Side-chain swaps in a minibinder against a Mut7-C RNase domain protein

The target was a Mut7-C RNase domain-containing protein from Thermotogota, and the sequence used may represent a single domain of it.

Target sequence: MFFVDRMLGKLAKKLRLLGFDTMYINNIKEEAILQLCQQTGRILITRDKTLHRKAIKKGLKSFLINSEMWRDQLVELSKVFDLRKKDKIMMRCSLCNVDLVISSNEQIRKKVPLYVQETQDVFYTCPICGRVYWEGTHVQHIFEEFRRLGF

The starting design was a 73-residue minibinder: QPPIDFSGMTKDEAARALFERMLARLKREGFSEEDLKDFVDFFKWLRKNLPDADAEEIEQALRARRKWLRERR

Folding the sequences together gives this model.
């Protein structure tokens, strides 16, 4: 769905947690960004006015962000894109950008402290990197932030 | 499918392993020979233009190209 420009890594992670397929690559040259967006059909998200205008000139979809903080950046994006978390949209891994899967307690038993297992009902796991997410983690804090922002 | 163990691999070896796995997936999913050639050309472009990309970045790009090829039909 999105390609997020360099230096916007926090925004990319938040978009993934909201369930949006968001590509982000460090140490990538401007020309490669444009070609990759064309070759993958992604909407460019950038703060760089020059890159934005080059993308538009090439017929690519591009959104120019002005805000510096990820919360304000999400508000800006929401004015153009429907970022409300829809029913049945699965959260994505903030690192790997893949859909998370709901996990049984036995699959995660050795990956989380016992006190977490005793207090939490639902776990989500990345099938690529194995990172575990649950209610009462930074995920819950992020969703509370999303709710305060109107998501 | 278990993740690829990249320990002991160079960046080129890791990228090739990810590419071969994804190419095999495209074949199983019935992509045409034209699409398979397109995917090979895309990987060559990745290696030339993103030589320093880590395994996760390469895998992201490969997944994104597969999705684009699937959806343009």
């Amino acid at each position: 769905m999105f390609f997020v420009d360099r230096m916007l890594g926090k925004l990319a992670k938040k978009l993934r947690l909201l369930g949006f397929d968001t590509m982000y690559i460090n140490n990538i040259k401007e020309e490669a960004i444009l070609q990759l967006c064309q070759q993958t059909g992604r909407i460019l998200i950038t703060r760089d006015k020059t890159l934005h205008r080059k993308a538009i000139k090439k017929g690519l979809k591009s959104f120019l962000i002005n805000s510096e903080m990820w919360r304000d950046q999400l508000v800006e994006l929401s004015k153009v894109f429907d970022l409300r978390k829809k029913d049945k949209i699965m959260m994505r891994c903030s690192l790997c950008n893949v859909d998370l899967v709901i996990s049984s307690n036995e699959q995660i038993r050795k990956k989380v402290p016992l006190y977490v297992q005793e207090t939490q009902d639902v776990f989500y796991t990345c099938p690529i990197c194995g990172r575990v997410y649950w209610e009462g983690t930074h995920v819950q804090h992020i969703f509370e932030e999303f709710r305060r922002l109107g998501f | 499918q278990p993740p690829i163990d990249f320990s002991g691999m160079t960046k080129d070896e890791a990228a090739r392993a990810l590419f071969e796995r994804m190419l095999a997936r495209l074949k199983r999913e019935g992509f045409s020979e034209e699409d398979l050639k397109d995917f090979v050309d895309f990987f060559k472009w990745l290696r030339k233009n993103l030589p320093d990309a880590d395994a996760e970045e390469i895998e992201q790009a490969l997944r994104a190209r597969r999705k684009w090829l699937r959806e343009r039909r």

The site on the target comprised a helical face from Ala32 to Thr40, the loops flanking it, Arg16, and loops around Cys96 and Ile128. The binder met it with its second and third helices and the loop between them. Every structure and outcome here reflects how a computational model saw the interface, and none was measured in a laboratory.

The first variant, D38N in helix 2, was predicted to bind far worse than the start. Binder Asp38 had no consistent contact with the target, yet replacing its carboxylate with a neutral amide left no reliable docked arrangement. The contacts did not explain this.

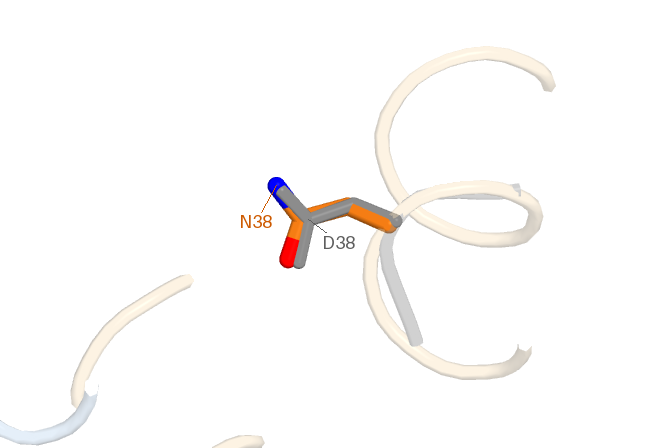
D38N is overlaid on the earlier pose, with the old side chain gray and the new one orange; target residues, blue in other close-ups, are too distant to appear. Here and below, any dashes link polar atoms that lie close in one sampled model; the description keeps to bonds found in a majority of the models.

With W68F in helix 3, the modelled interface improved greatly. Binder Trp68 had rested against target Gln39 and Thr40, and Phe68 kept both while also reaching Gly41. The smaller ring probably fitted the end of the target helix more closely. Although binder Trp45 lost its hydrogen bond to target Gln35, this became the best design so far.

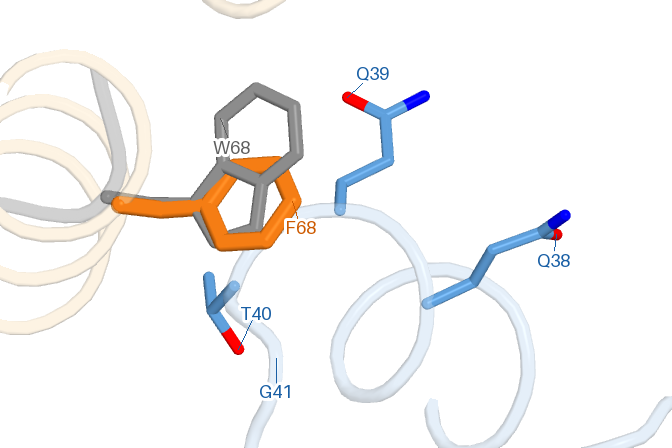
W68F is shown with target Gln38, Gln39, Thr40 and Gly41.

Adding L46F in helix 2 made predicted affinity much lower. Binder Leu46 had only grazed target Leu36, and with phenylalanine the binder could not be placed with confidence. So marginal a contact offered little explanation, and leucine stayed.

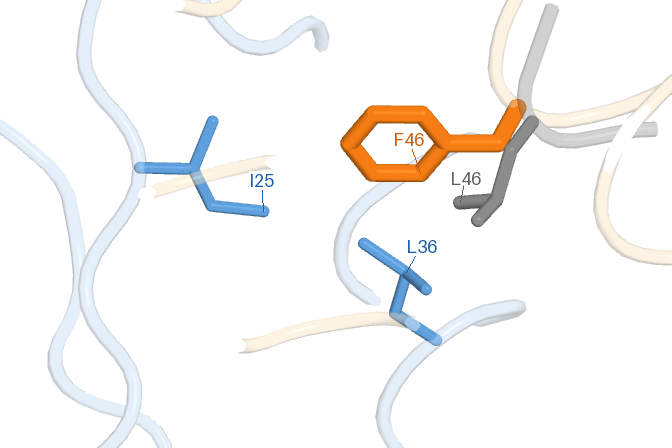
L46F is shown beside target Ile25 and Leu36.

Q60E, in helix 3, was predicted to bind worse. Binder Gln60 had hydrogen-bonded to target Arg16 and leaned on Asn97. Glutamate formed a salt bridge with Arg16, added a hydrogen bond to Asn97 and touched Met23. The cost of partly burying a charge may have outweighed these additions, and the swap was dropped.

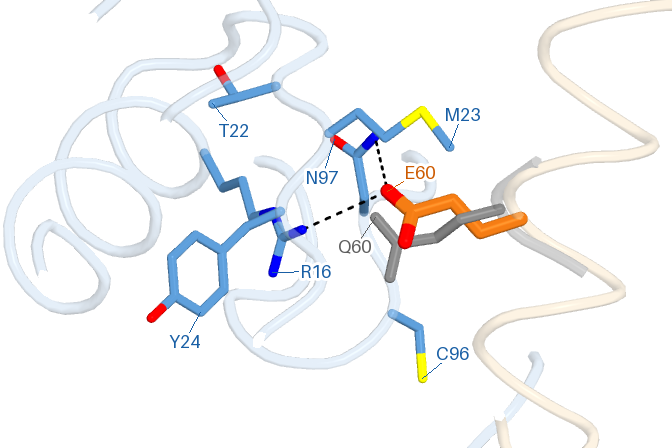
Q60E is shown among target Arg16, Met23, Tyr24 and Asn97.

The modelled interface deteriorated sharply with E57L, also in helix 3. Binder Glu57 had lain against target Ile25 and hydrogen-bonded to the backbone of Asn26. Leucine offers a nonpolar surface but cannot make that bond, which may be why no dependable complex emerged.

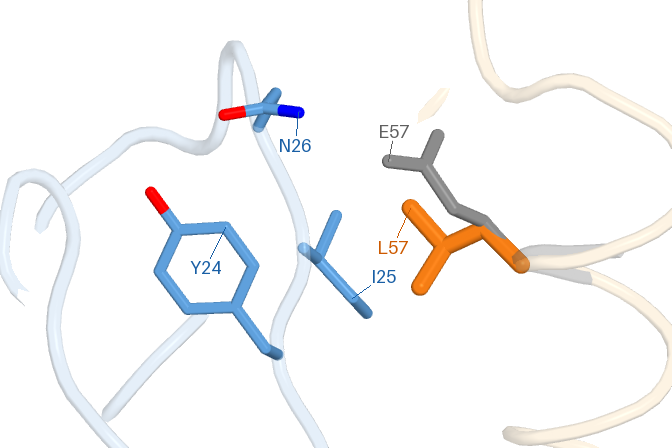
E57L is overlaid on the earlier pose near target Tyr24, Ile25 and Asn26.

A variant combining L46N, E56L, A64R and R65F was predicted to bind far worse. Beforehand, binder Leu46 had brushed target Leu36, Glu56 had touched target Cys96, Ala64 had nestled against target Met23 and Thr40, and Arg65 had hydrogen-bonded to the backbone of target Gln39. The variant had no reliable placement. Crowding at position 64 or loss of the backbone bond could have contributed, but no swap could be singled out.

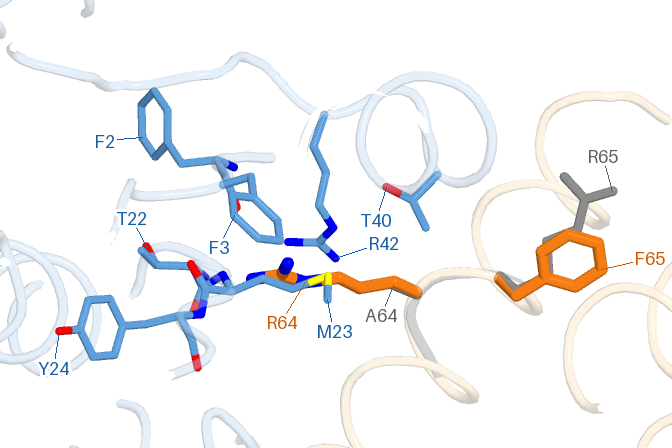
A64R and R65F are overlaid on the earlier pose near target Met23, Tyr24, Thr40 and Arg42.

R65N alone gave much lower predicted affinity. The bond from binder Arg65 to the backbone of target Gln39 gave way to an uncertain docking. Asparagine can also donate hydrogen bonds, but it probably lacked the reach or the positive charge that suits exposed carbonyls at the end of a helix.

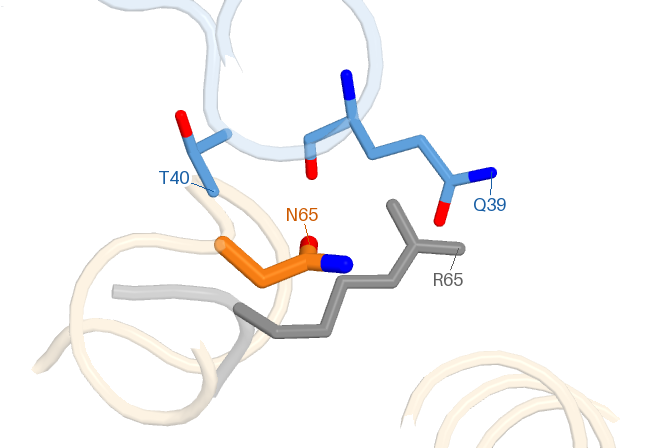
R65N is overlaid on the earlier pose beside target Gln39 and Thr40.

L50V, in the binder's connecting loop, was predicted to bind better. Leu50 had contacted target Ile25 and Ile28, whereas valine touched only Ile28. Elsewhere, binder Glu56 gained a hydrogen bond to the backbone of target Cys96, suggesting that the shorter side chain let the binder settle a little differently. The best design so far now carried W68F and L50V.

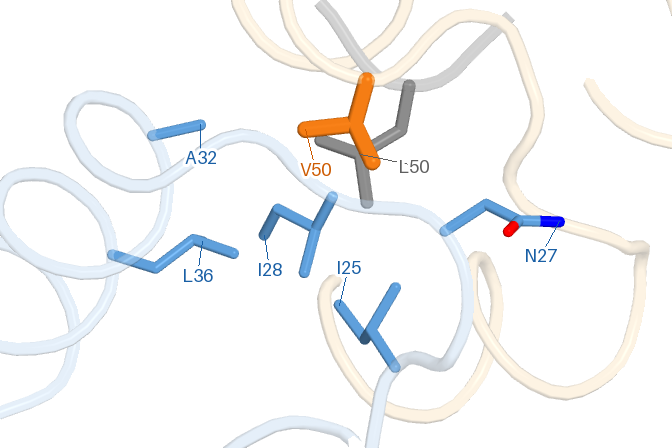
L50V is shown with target Ile25, Asn27, Ile28, Ala32 and Leu36.

After W45T in helix 2, the modelled interface deteriorated severely. The broad indole of binder Trp45 had covered Ala32, Gln35 and Leu36 on the target helix. Threonine was presumably too small to span that patch, and no convincing binding mode remained.

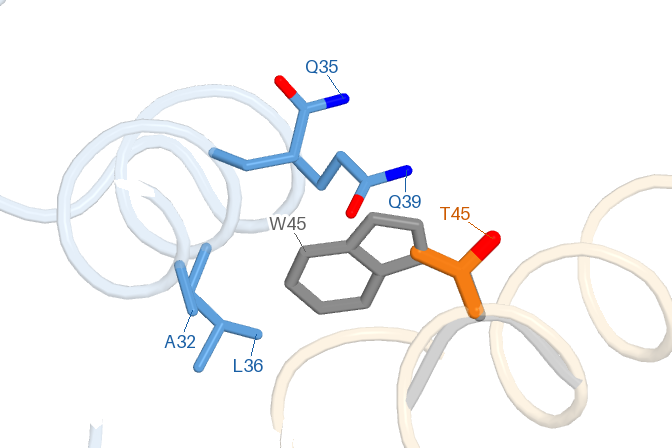
W45T is overlaid on the earlier pose against target Ala32, Gln35, Leu36 and Gln39.

Predicted affinity was lower with F68W, which restored the starting residue. Tryptophan kept target Gln39 and Thr40 but gave up Gly41. The hydrogen bond from binder Trp45 to target Gln35 returned, while that from binder Glu56 to target Cys96 disappeared. Phenylalanine had now been preferred with either residue at position 50, and it was retained.

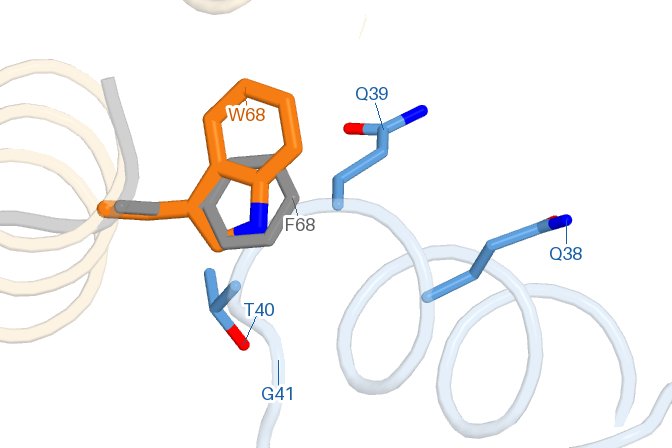
F68W is shown with target Gln38, Gln39, Thr40 and Gly41.

The W45Y variant was predicted to bind far worse. Tyrosine kept an aromatic ring where binder Trp45 had met target Ala32, Gln35 and Leu36, yet the binder's position became uncertain. Together with the threonine result, this suggested that the patch called for the size and shape of an indole.

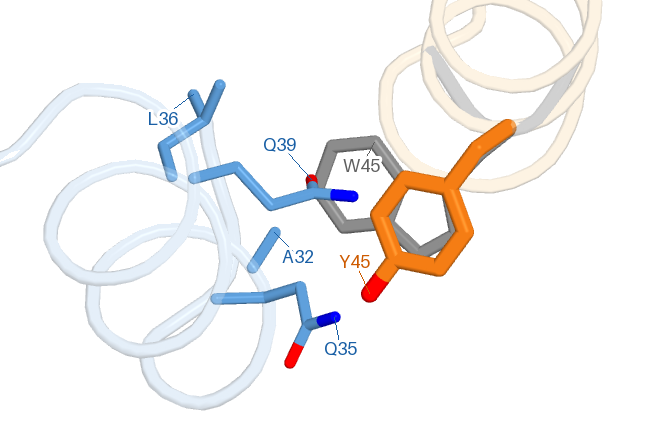
W45Y is overlaid on the earlier pose against target Ala32, Gln35, Leu36 and Gln39.

Reversing a charge with E57K left predicted affinity far lower. No trustworthy complex was found to replace the one in which binder Glu57 met target Ile25 and Asn26. Neither lysine nor leucine has a side chain that accepts a hydrogen bond from a backbone amide, a plausible common reason for both results.

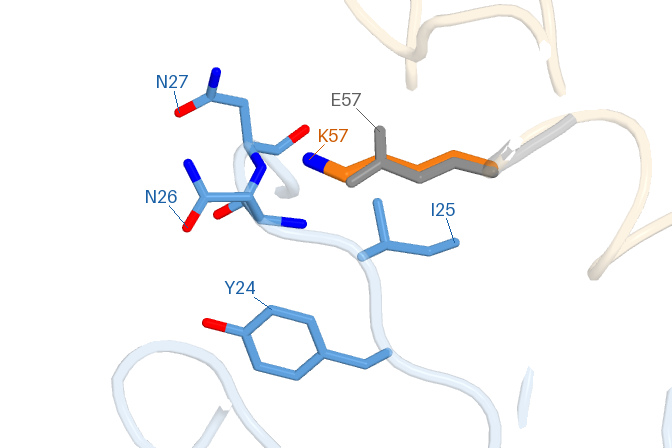
E57K is overlaid on the earlier pose near target Tyr24, Ile25, Asn26 and Asn27.

R65A caused the modelled interface to deteriorate greatly. In the best design so far, binder Arg65 both lay along target Gln39 and bonded to its backbone. A methyl group could hardly replace either role, and the variant did not dock reliably. As with asparagine, the long, charged side chain appeared to be missed.

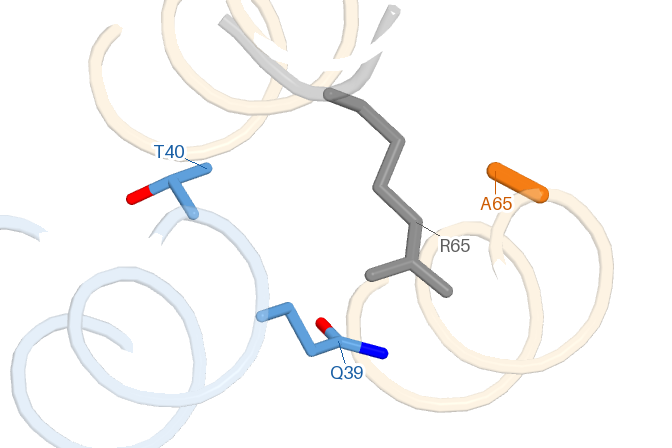
R65A is overlaid on the earlier pose beside target Gln39 and Thr40.

With Q60G, the binder was predicted to bind much worse. Glycine removed the side chain that had engaged target Arg16 and Asn97, and no well-defined complex resulted. Its flexibility may also have weakened helix 3.

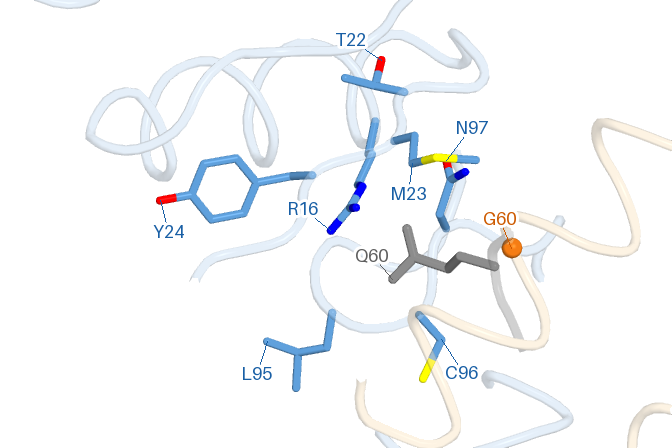
Q60G is shown among target Arg16, Met23, Tyr24 and Asn97.

Together, F42Y, V50P, E56S and E59D gave far lower predicted affinity. Binder Phe42 had pressed on target Leu36 and Gln39, Val50 had touched target Ile28, Glu56 had bonded to the backbone of target Cys96, and Glu59 had skimmed target Ile128. The variant could not be positioned reliably. A buried hydroxyl, a constrained loop or a lost hydrogen bond were all possible causes, but none was tested separately.

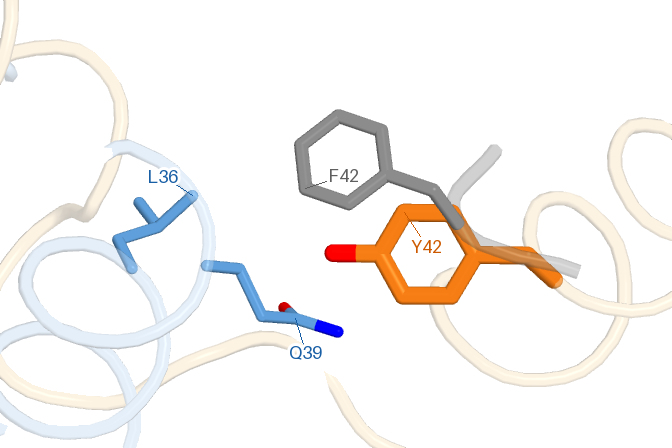
F42Y is overlaid on the earlier pose beside target Leu36 and Gln39.

The modelled interface deteriorated steeply with Q60I. Isoleucine could not reproduce the hydrogen bond from binder Gln60 to target Arg16, and the docking became uncertain. Of the replacements tried here, only glutamate kept a polar link to Arg16, and it cost the least, which pointed to that link as important.

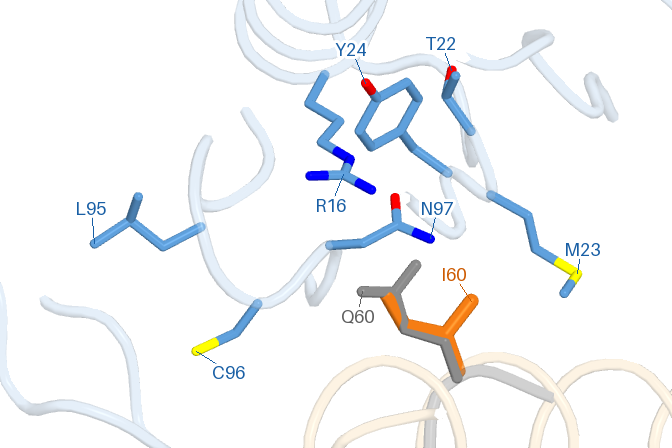
Q60I is overlaid on the earlier pose among target Arg16, Met23, Tyr24 and Asn97.

A variant carrying D38N, D41N, L46F and R70D was predicted to bind better, and all four swaps were kept. Binder Leu46 had no lasting target contact by this stage, whereas Phe46 reached target Ile25 and Leu36. Binder positions 38, 41 and 70 made no consistent contact before or after. D38N and L46F had each fared very badly alone in designs that still had Leu50. Val50, having withdrawn from target Ile25, may have left room for the ring, but the accompanying charge changes could also have mattered, so Phe46 could not be given the credit.

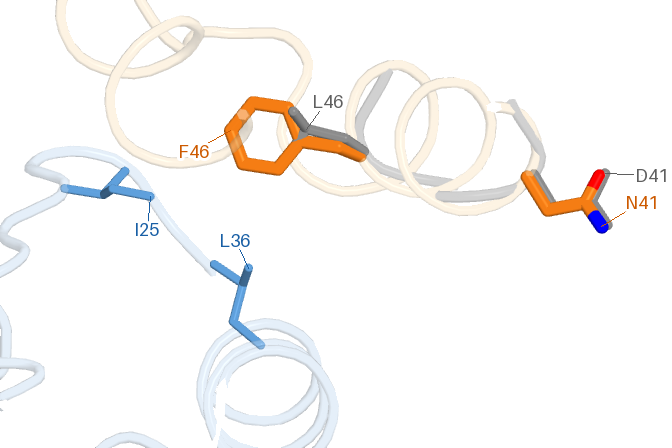
L46F and D41N are shown with target Ile25 and Leu36.

That variant was the best overall, differing from the start by D38N, D41N, L46F, L50V, W68F and R70D. Its interface was modelled with confidence, and it was predicted to bind far better than the starting design.

Final sequence: QPPIDFSGMTKDEAARALFERMLARLKREGFSEEDLKNFVNFFKWFRKNVPDADAEEIEQALRARRKFLDERR

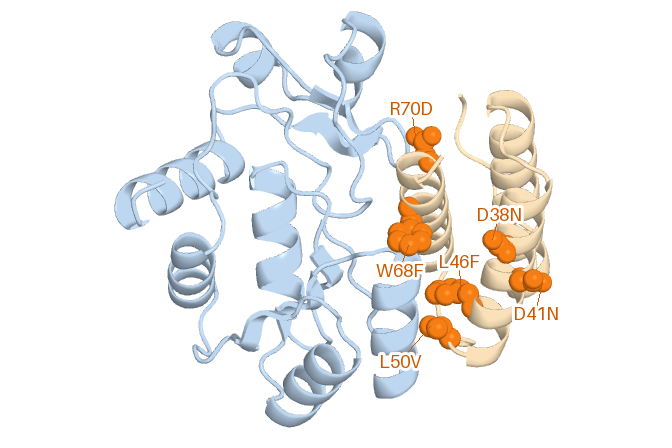
The whole final complex is shown with the target pale blue, the binder pale orange and the side chains that differ from the start as orange spheres.

Against the target helix and neighboring Ile25 and Ile28, the predictions favored nonpolar side chains of particular sizes. These were tryptophan at binder position 45, phenylalanine over tryptophan at 68, and valine over leucine at 50. Binder Phe42 and Phe46 completed the cover of target Leu36, although Phe42 was never changed alone and Phe46 was favored only alongside other swaps.

Along helix 3, the predictions favored long polar side chains: Glu57 for the backbone of target Asn26, neutral Gln60 for target Arg16, and Arg65 for the backbone of target Gln39. Binder Arg63 bonded to the backbone of target Cys96, Lys67 paired with target Asp21, and Ala64 sat against target Thr40, though none of these was tested individually. The changes the predictions argued against were shrinking Trp45, shortening Arg65, making position 57 nonpolar or positive, and replacing Gln60, even with a residue that added a salt bridge.